Side-chain preferences of a minibinder against an ABM domain-containing protein

The starting design is a helical minibinder of 63 residues, and the model cannot place it on its target with any confidence. That target is an ABM domain-containing protein from Alphaproteobacteria. Nothing here rests on binding measurements, since every structure and outcome is computed.

Target sequence: MKTLLLFTLINLSGAGAAFAETCGTVKDDTATTAEIVEFRLVDGATQEQFLASAQATTEYLCETDGFVRRSLSRDETGLWTDYVEWTSAELAKTAAEAAMQREDMMPFMMAIDPETISLRYADISTIE

Starting design: MEEDSLEEFFREYAEIFRLIKESPNLEEIREELRYAKKNSSGIARIVAKFMLIYLEREMERRR

Structure prediction before any mutation:
Amino acid sequence: MKTLLLFTLINLSGAGAAFAETCGTVKDDTATTAEIVEFRLVDGATQEQFLASAQATTEYLCETDGFVRRSLSRDETGLWTDYVEWTSAELAKTAAEAAMQREDMMPFMMAIDPETISLRYADISTIE
Amino acid sequence: MEEDSLEEFFREYAEIFRLIKESPNLEEIREELRYAKKNSSGIARIVAKFMLIYLEREMERRR
């Protein structure tokens, strides 16, 4: 019977240095453009189901060039606002074109009543 | 003036969504969307692609 002595080697050569990028972390990027979308959900869609469908959109945005931050809100009447900040309007529009081609955006898009959508872009001002 | 792809997408998407709600002949709309998906580009093709998926699910639900 042999007792095997296990040596715990601390390998400091950088092996396993993986970073998980956390979306929603404040970045150094300066937001210059707000993308503001208002909408209502289709009949039968619940807030819980809609928020679950929004997960793919969040993952996409987190990896998209120019994305700064996002807030998704709903008022007492059931009006949703998807407020997204971008480093430029051009990057916001490029990201939208690419998003429209993704199958994993379908559950999110199908939950929204397209007859209720309002979209606008606005310049962001810094107030000191 | 001609730009905002997202605005154009939503406008066209809403129009087709309304047609589906009001049409007595979903088979005809399906053929039109299939044609647009195959023969269009840009926003029209993207809208046709998404609306076909929605329409197929709606037709199945009504069965």
């Amino acid at each position: 019977m042999k007792t095997l002595l296990l040596f715990t080697l601390i390998n400091l050569s950088g092996a396993g240095a993986a970073f998980a990028e956390t979306c929603g972390t404040v970045k150094d990027d300066t937001a210059t453009t707000a993308e503001i979308v208002e909408f209502r959900l289709v009949d039968g869609a619940t807030q819980e189901q809609f928020l679950a469908s929004a997960q793919a959109t969040t993952e996409y945005l987190c990896e998209t060039d120019g994305f700064v931050r996002r807030s998704l809100s709903r008022d007492e009447t059931g009006l949703w606002t998807d407020y997204v900040e971008w480093t430029s309007a051009e990057l916001a529009k490029t990201a939208a074109e690419a998003a429209m081609q993704r199958e994993d955006m379908m559950p999110f898009m199908m939950a929204i009543d397209p007859e209720t959508i309002s979209l606008r872009y606005a310049d962001i001002s810094t107030i000191e | 003036m001609e730009e905002d792809s997202l605005e154009e997408f939503f406008r066209e998407y809403a129009e087709i969504f309304r047609l589906i709600k009001e049409s007595p002949n979903l088979e005809e709309i399906r053929e039109e969307l299939r044609y647009a998906k195959k023969n269009s580009s840009g926003i029209a093709r993207i809208v046709a692609k998404f609306m076909l998926i929605y329409l197929e699910r709606e037709m199945e639900r009504r069965r």

Each trial mutates the incumbent, meaning the best design so far, and is judged against it. Mutations always belong to the binder, and residues of the target are marked as such.

The first trial combines D4Y, in the N-terminal loop, with F17H, in helix 1. Our model suggests that the pair leaves recognition of the target about the same. Neither version has a reliable pose, so no contacts can be compared, and the starting design remains the incumbent.

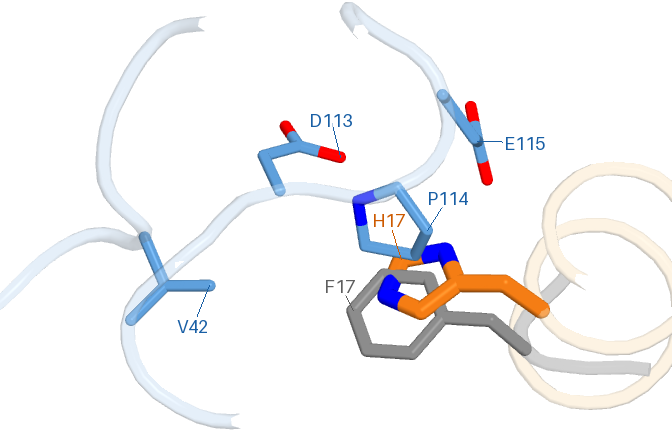
F17H near target V42, D113, P114 and E115, with the old side chain in gray, the new one in orange and target residues in blue. Here and below, any dashes link polar atoms that lie close in one sampled model; only those that persist from model to model count as bonds in the text.

The variant with L6K in helix 1 and I46M in helix 3 is predicted to preserve affinity. One leucine gives way to a charge and one branched side chain to a flexible one, but the placement stays uncertain. Neither mutation is kept.

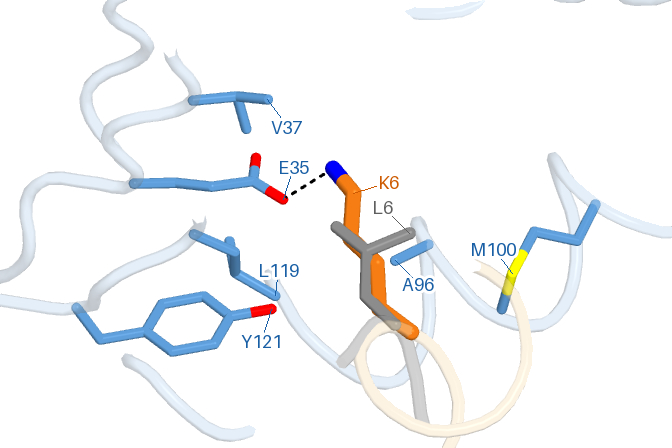
L6K near target A96, M100, L119 and Y121.

For A14Y in helix 1 with I53N in helix 3, the predicted binding outcome is a loss. Without a trustworthy pose, the added bulk at position 14 cannot be separated from the added polarity at 53. Both are discarded.

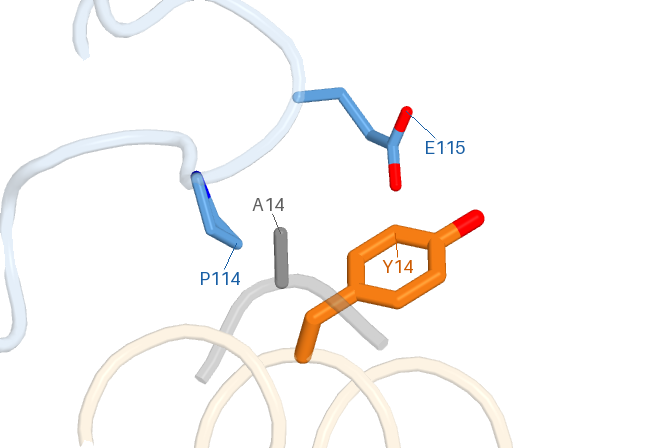
A14Y near target P114 and E115.

Our model suggests that I16T, in helix 1, enhances recognition of the target. The smaller, more polar threonine makes no lasting contact with the target, so contacts do not explain the gain, which may be indirect. This variant becomes the incumbent.

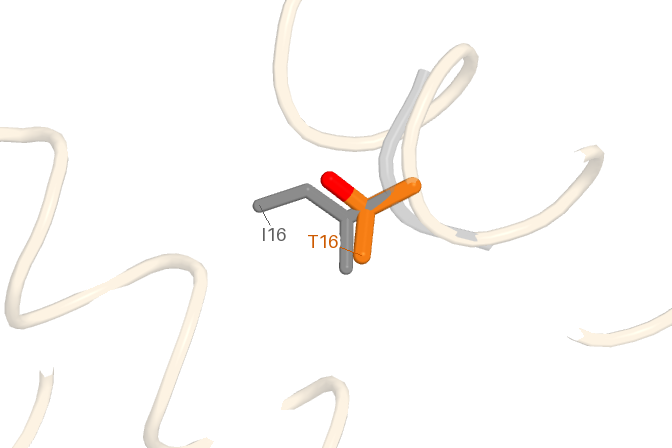
I16T, with no target residue close enough to be drawn.

Variant F17Y, also in helix 1, is predicted to be strongly affinity-enhancing. The phenylalanine lies against target V42, P114 and E115, and the tyrosine retains P114 and E115. Elsewhere, binder F50 gains contact with target M110, and binder Y54 with target P114. No hydrogen bond appears for the new hydroxyl, but a ring with a polar tip may suit this border between a proline and an acid, and so help seat helix 3. F17Y is carried forward.

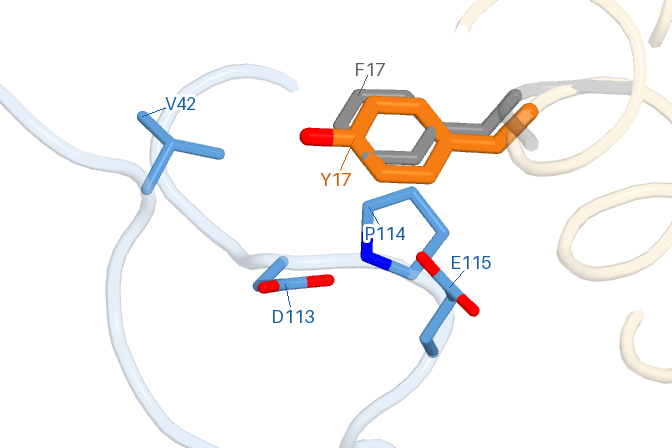
F17Y near target V42, D113, P114 and E115.

The computed binding outcome for F50Y, in helix 3, is a gain over the incumbent. Both rings rest on target M106, M109 and M110, whose flexible, sulfur-containing side chains are natural partners for aromatics. The unchanged contacts leave the advantage of the hydroxyl unexplained. The mutation is retained.

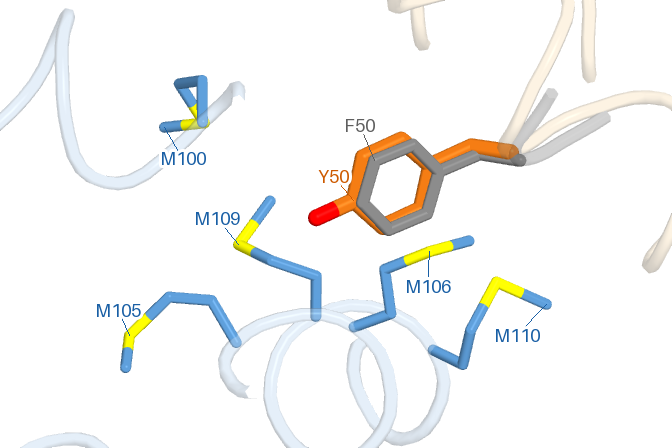
F50Y among target M100, M105, M106, M109 and M110.

Our model suggests that D4T and F10L together improve recognition. In the loop, the aspartate has no steady partner, whereas the threonine meets target K93. In helix 1, the leucine keeps the phenylalanine's contacts with target I117 and L119 but gives up M100. The neighbors adjust: binder S5 reaches target E97, binder A14 reaches target P114, and binder Y13 leaves target I117 and forms a hydrogen bond to the backbone of target M109. Binder L6 loses target K93 and E97. Helix 1 may be settling more comfortably, though neither mutation can be credited alone. Both join the incumbent.

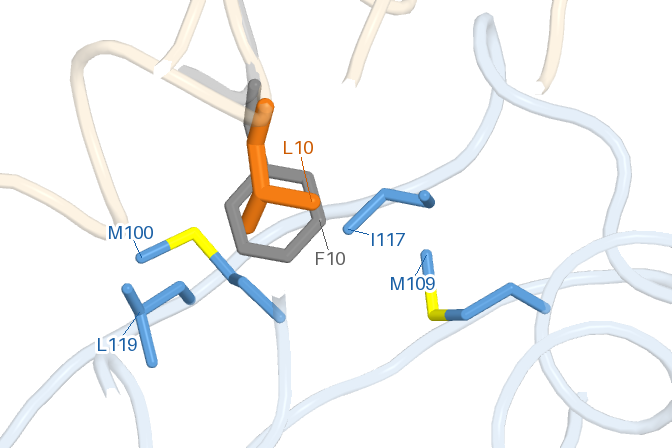
F10L near target M100, M109, I117 and L119.

Variant F9Q, in helix 1, is predicted to lower affinity sharply. The phenylalanine presses against target M100, while the glutamine only grazes target E97 and M100. Binder T4 and S5 lose their packing on the target, and binder Y13 loses its hydrogen bond. A polar amide is probably poor cover for the methionine, leaving this end of the helix less well supported. F9 stays.

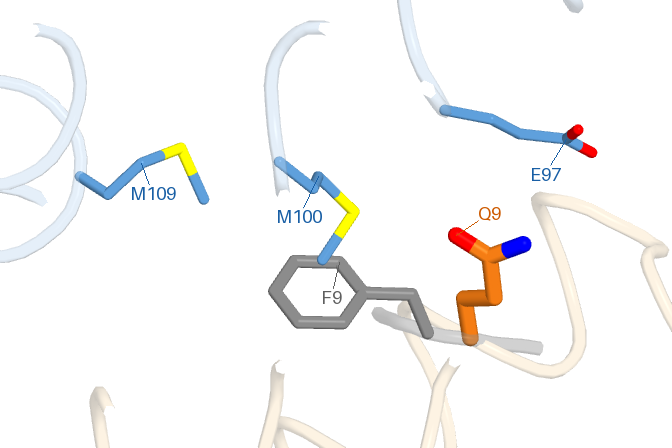
F9Q near target E97, M100 and M109.

For Y13F in helix 1 with R57N in helix 3, the predicted binding outcome is a large loss. F13 still lies against target M109 and P114, but lacks the hydroxyl that bonds to the M109 backbone. Position 57 loses a marginal contact with target M110, and binder I53 picks up target M106. The missing hydrogen bond is a plausible cause, although this trial does not isolate it. The pair is dropped.

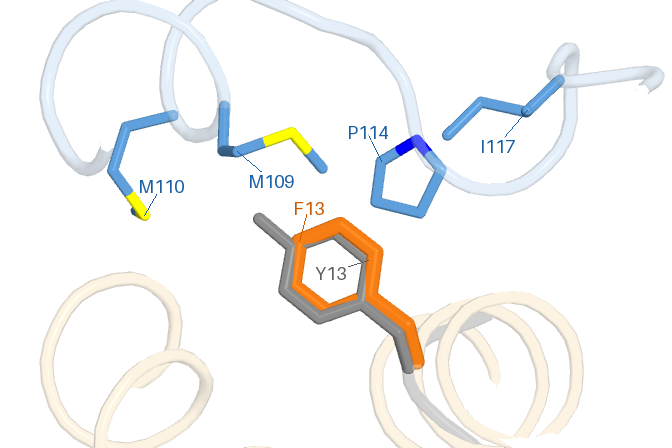
Y13F near target M109, M110, P114 and I117.

Our model suggests that S5P and L6F, at the start of helix 1, jointly enhance recognition. The proline stays against target E97 but forfeits the serine's hydrogen bond to it. The phenylalanine occupies the leucine's site among target A96, M100 and L119, and binder I43 gains contact with target M100. Proline is often comfortable in the first turn of a helix, and the larger ring may fill the nonpolar site better, so either could contribute. Both are carried forward.

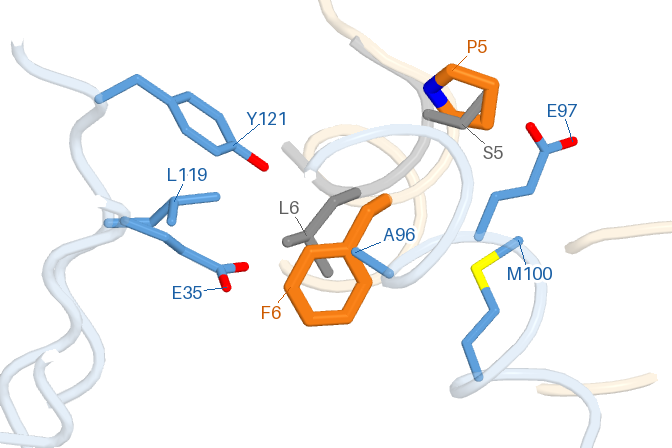
L6F and S5P near target A96, E97, M100 and L119.

Variant Y50W is predicted to be affinity-lowering. The tryptophan keeps target M106 and M109, adds M100 and M105, and forms a hydrogen bond to the M100 backbone, but it lets go of M110. Although binder I53 gains target M106, binder L10 loses target L119 and binder Y13 loses its packing against target M109. The larger ring seems to make its own contacts at the expense of helix 1. Y50 is kept.

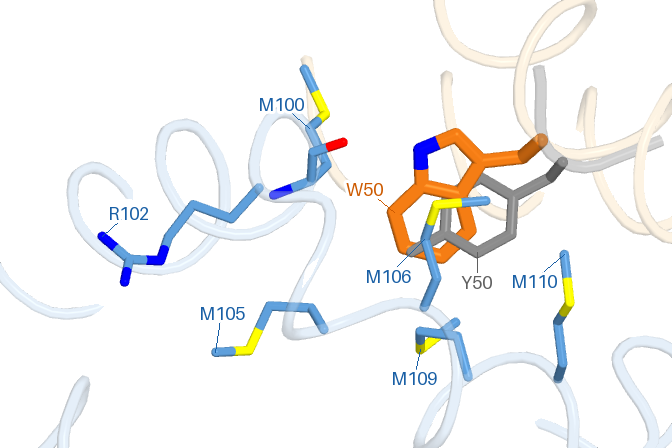
Y50W among target M100, M105, M106, M109 and M110.

The predicted binding outcome for I53L, in helix 3, is a wash. Either isomer touches target M110, which suggests that the branching matters little here. A new hydrogen bond from binder R57 to the backbone of target M110 brings no evident benefit, and the incumbent stands.

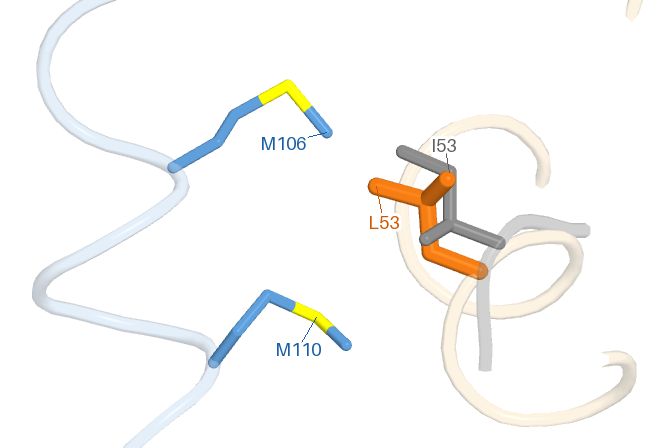
I53L near target M106 and M110.

Our model suggests that I46G, in helix 3, severely hinders recognition. The isoleucine covers target M100 and Q101, which glycine scarcely reaches. Binder G42 and K49 form hydrogen bonds with target Q101, and binder Y50 shifts from target M110 to M100. Meanwhile, binder I43 loses target M100, and binder K49 loses its salt bridge with target E103. The new bonds apparently cannot repay the lost packing, and glycine may also loosen the helix. I46 stays.

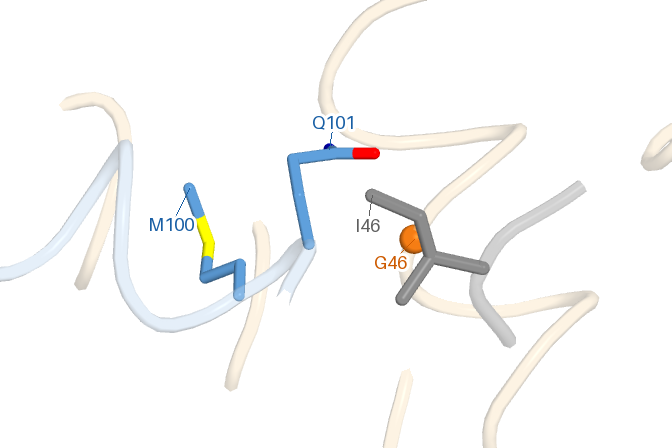
I46G near target M100 and Q101.

The variant with Y17L in helix 1 and Y54F in helix 3 is predicted to have much lower affinity. L17 keeps target P114 but loses E115, while F54 settles against target V42 and M110, where the tyrosine only brushes M110. The whole pose shifts: binder F6 and Y13 gain target M109 and M110 respectively, while binder T4, F6 and L10 lose target K93, A96 and L119 respectively. Given the earlier gain from F17Y, losing that tyrosine is a likely but unproven cause. Neither mutation is kept.

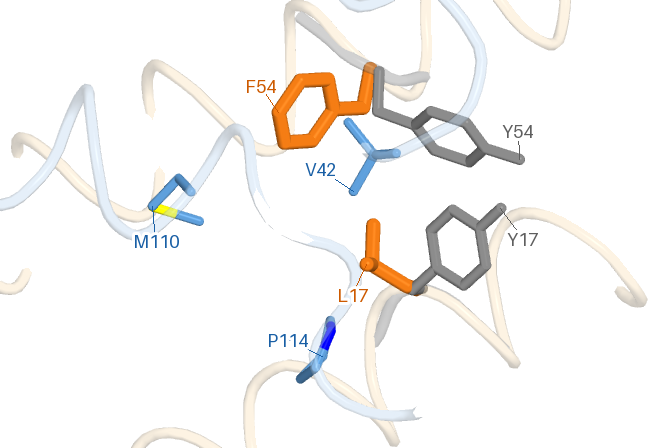
Y17L and Y54F near target V42, M110 and P114, with the old binder laid onto the new pose.

For R63Q, in the C-terminal loop, the computed binding outcome is essentially unchanged. Neither side chain has a steady partner on the target, so this charge appears dispensable. The incumbent is unaltered.

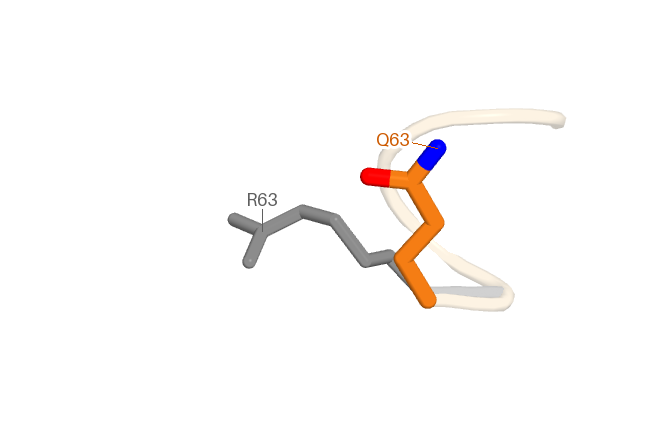
R63Q, with no target residue close enough to be drawn.

Our model suggests that R18K, in helix 1, has little effect on recognition. The arginine lies against target E115 and forms a salt bridge with it, while the lysine keeps only the packing. The bridge therefore seems to add little, as is common for ion pairs near solvent. R18 remains.

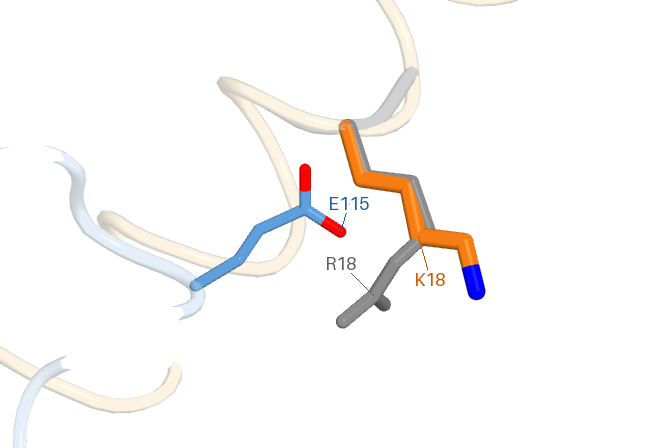
R18K beside target E115.

The variant combining R18K and I53L is predicted to preserve affinity, like each mutation alone. The bridge to target E115 again disappears, and L53 holds target M110. Binder Y54 gains hydrogen bonds to the backbone of target M109 and I112, binder Y13 gains target I117, and binder A14 loses target P114. These exchanges yield no clear advantage, and the pair is not adopted.

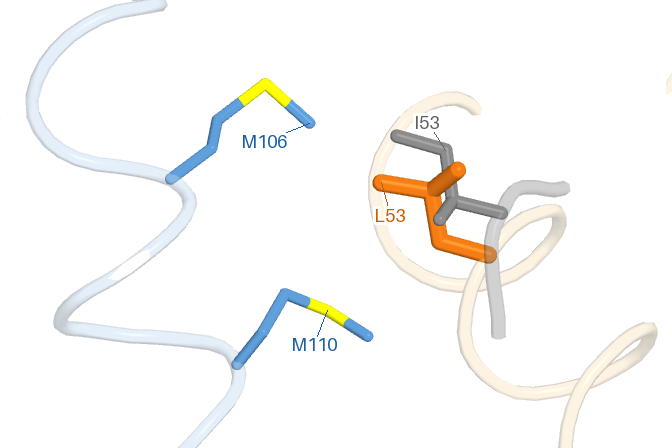
I53L near target M106 and M110.

For R18K with Y54A, the predicted binding outcome is a wash. K18 stays against target E115 without a salt bridge, and binder Y13 loses its packing against target M109. Alanine, like tyrosine, only skims target M110, suggesting that the ring at position 54 carries little of the interface. The incumbent holds.

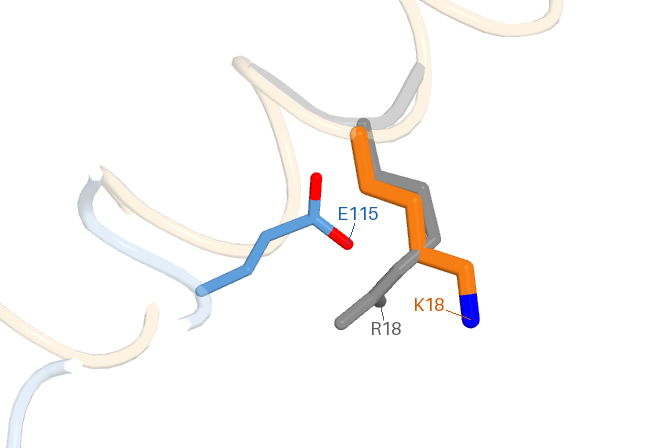
R18K beside target E115.

Our model suggests that K21R in helix 1 with I43W in helix 3 greatly hinders recognition. Both basic side chains make only glancing contact with target E115. The tryptophan keeps the isoleucine's contact with target M100 and extends to E97, while binder K49 gains target M106. These contacts do not explain the loss, though crowding by the bulky ring is one possibility. Both mutations are discarded.

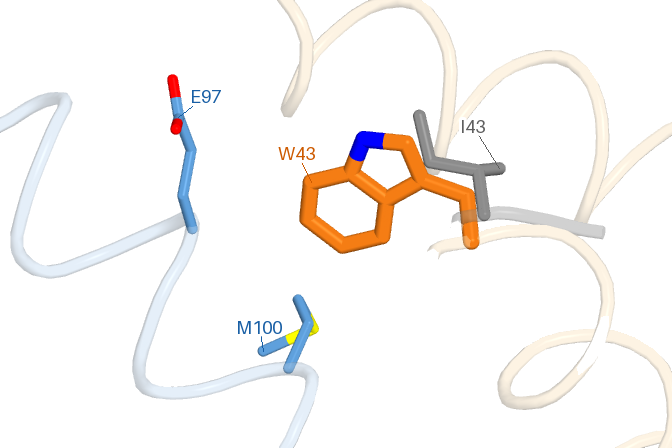
I43W near target E97 and M100.

The best design overall carries D4T, S5P, L6F, F10L, I16T, F17Y and F50Y. It is predicted to bind far better than the starting design, and its interface is modelled with confidence.

Final design: MEETPFEEFLREYAETYRLIKESPNLEEIREELRYAKKNSSGIARIVAKYMLIYLEREMERRR

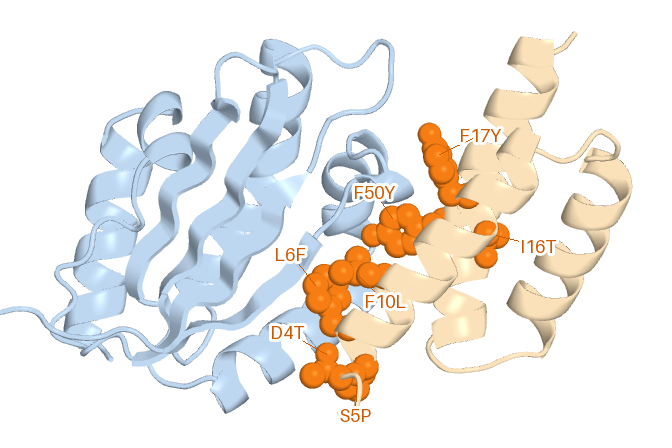
The whole final complex, with the target in pale blue, the binder in pale orange and side chains that differ from the start as orange spheres.

The predictions favor a binder that covers the target's methionine-rich helical surface and the adjoining I117 and L119 with nonpolar side chains from helices 1 and 3. Around target M100, they favor phenylalanine at binder position 9 and an aliphatic residue such as isoleucine at 46, supported by F6 and I43. Binder L10 covers target I117 and L119, while T4 and P5 meet target K93 and E97, though these residues, like F6, arrived in paired mutations. Tyrosine is preferred at binder position 17, against target P114 and E115, and at 50, against target M106, M109 and M110. It probably suits position 13 as well, beside target M109 and P114. Threonine at 16 helps without a steady contact.

At the margins, binder K49 and R18 pair with target E103 and E115, but position 18 also accepts lysine, 53 accepts leucine, 54 accepts alanine and 63 accepts glutamine. The predictions disfavor glutamine at 9, glycine at 46 and tryptophan at 50, and less certainly tryptophan at 43 or the loss of tyrosine at 13 or 17. On this target, extra hydrogen bonds are not expected to compensate for disturbed nonpolar packing.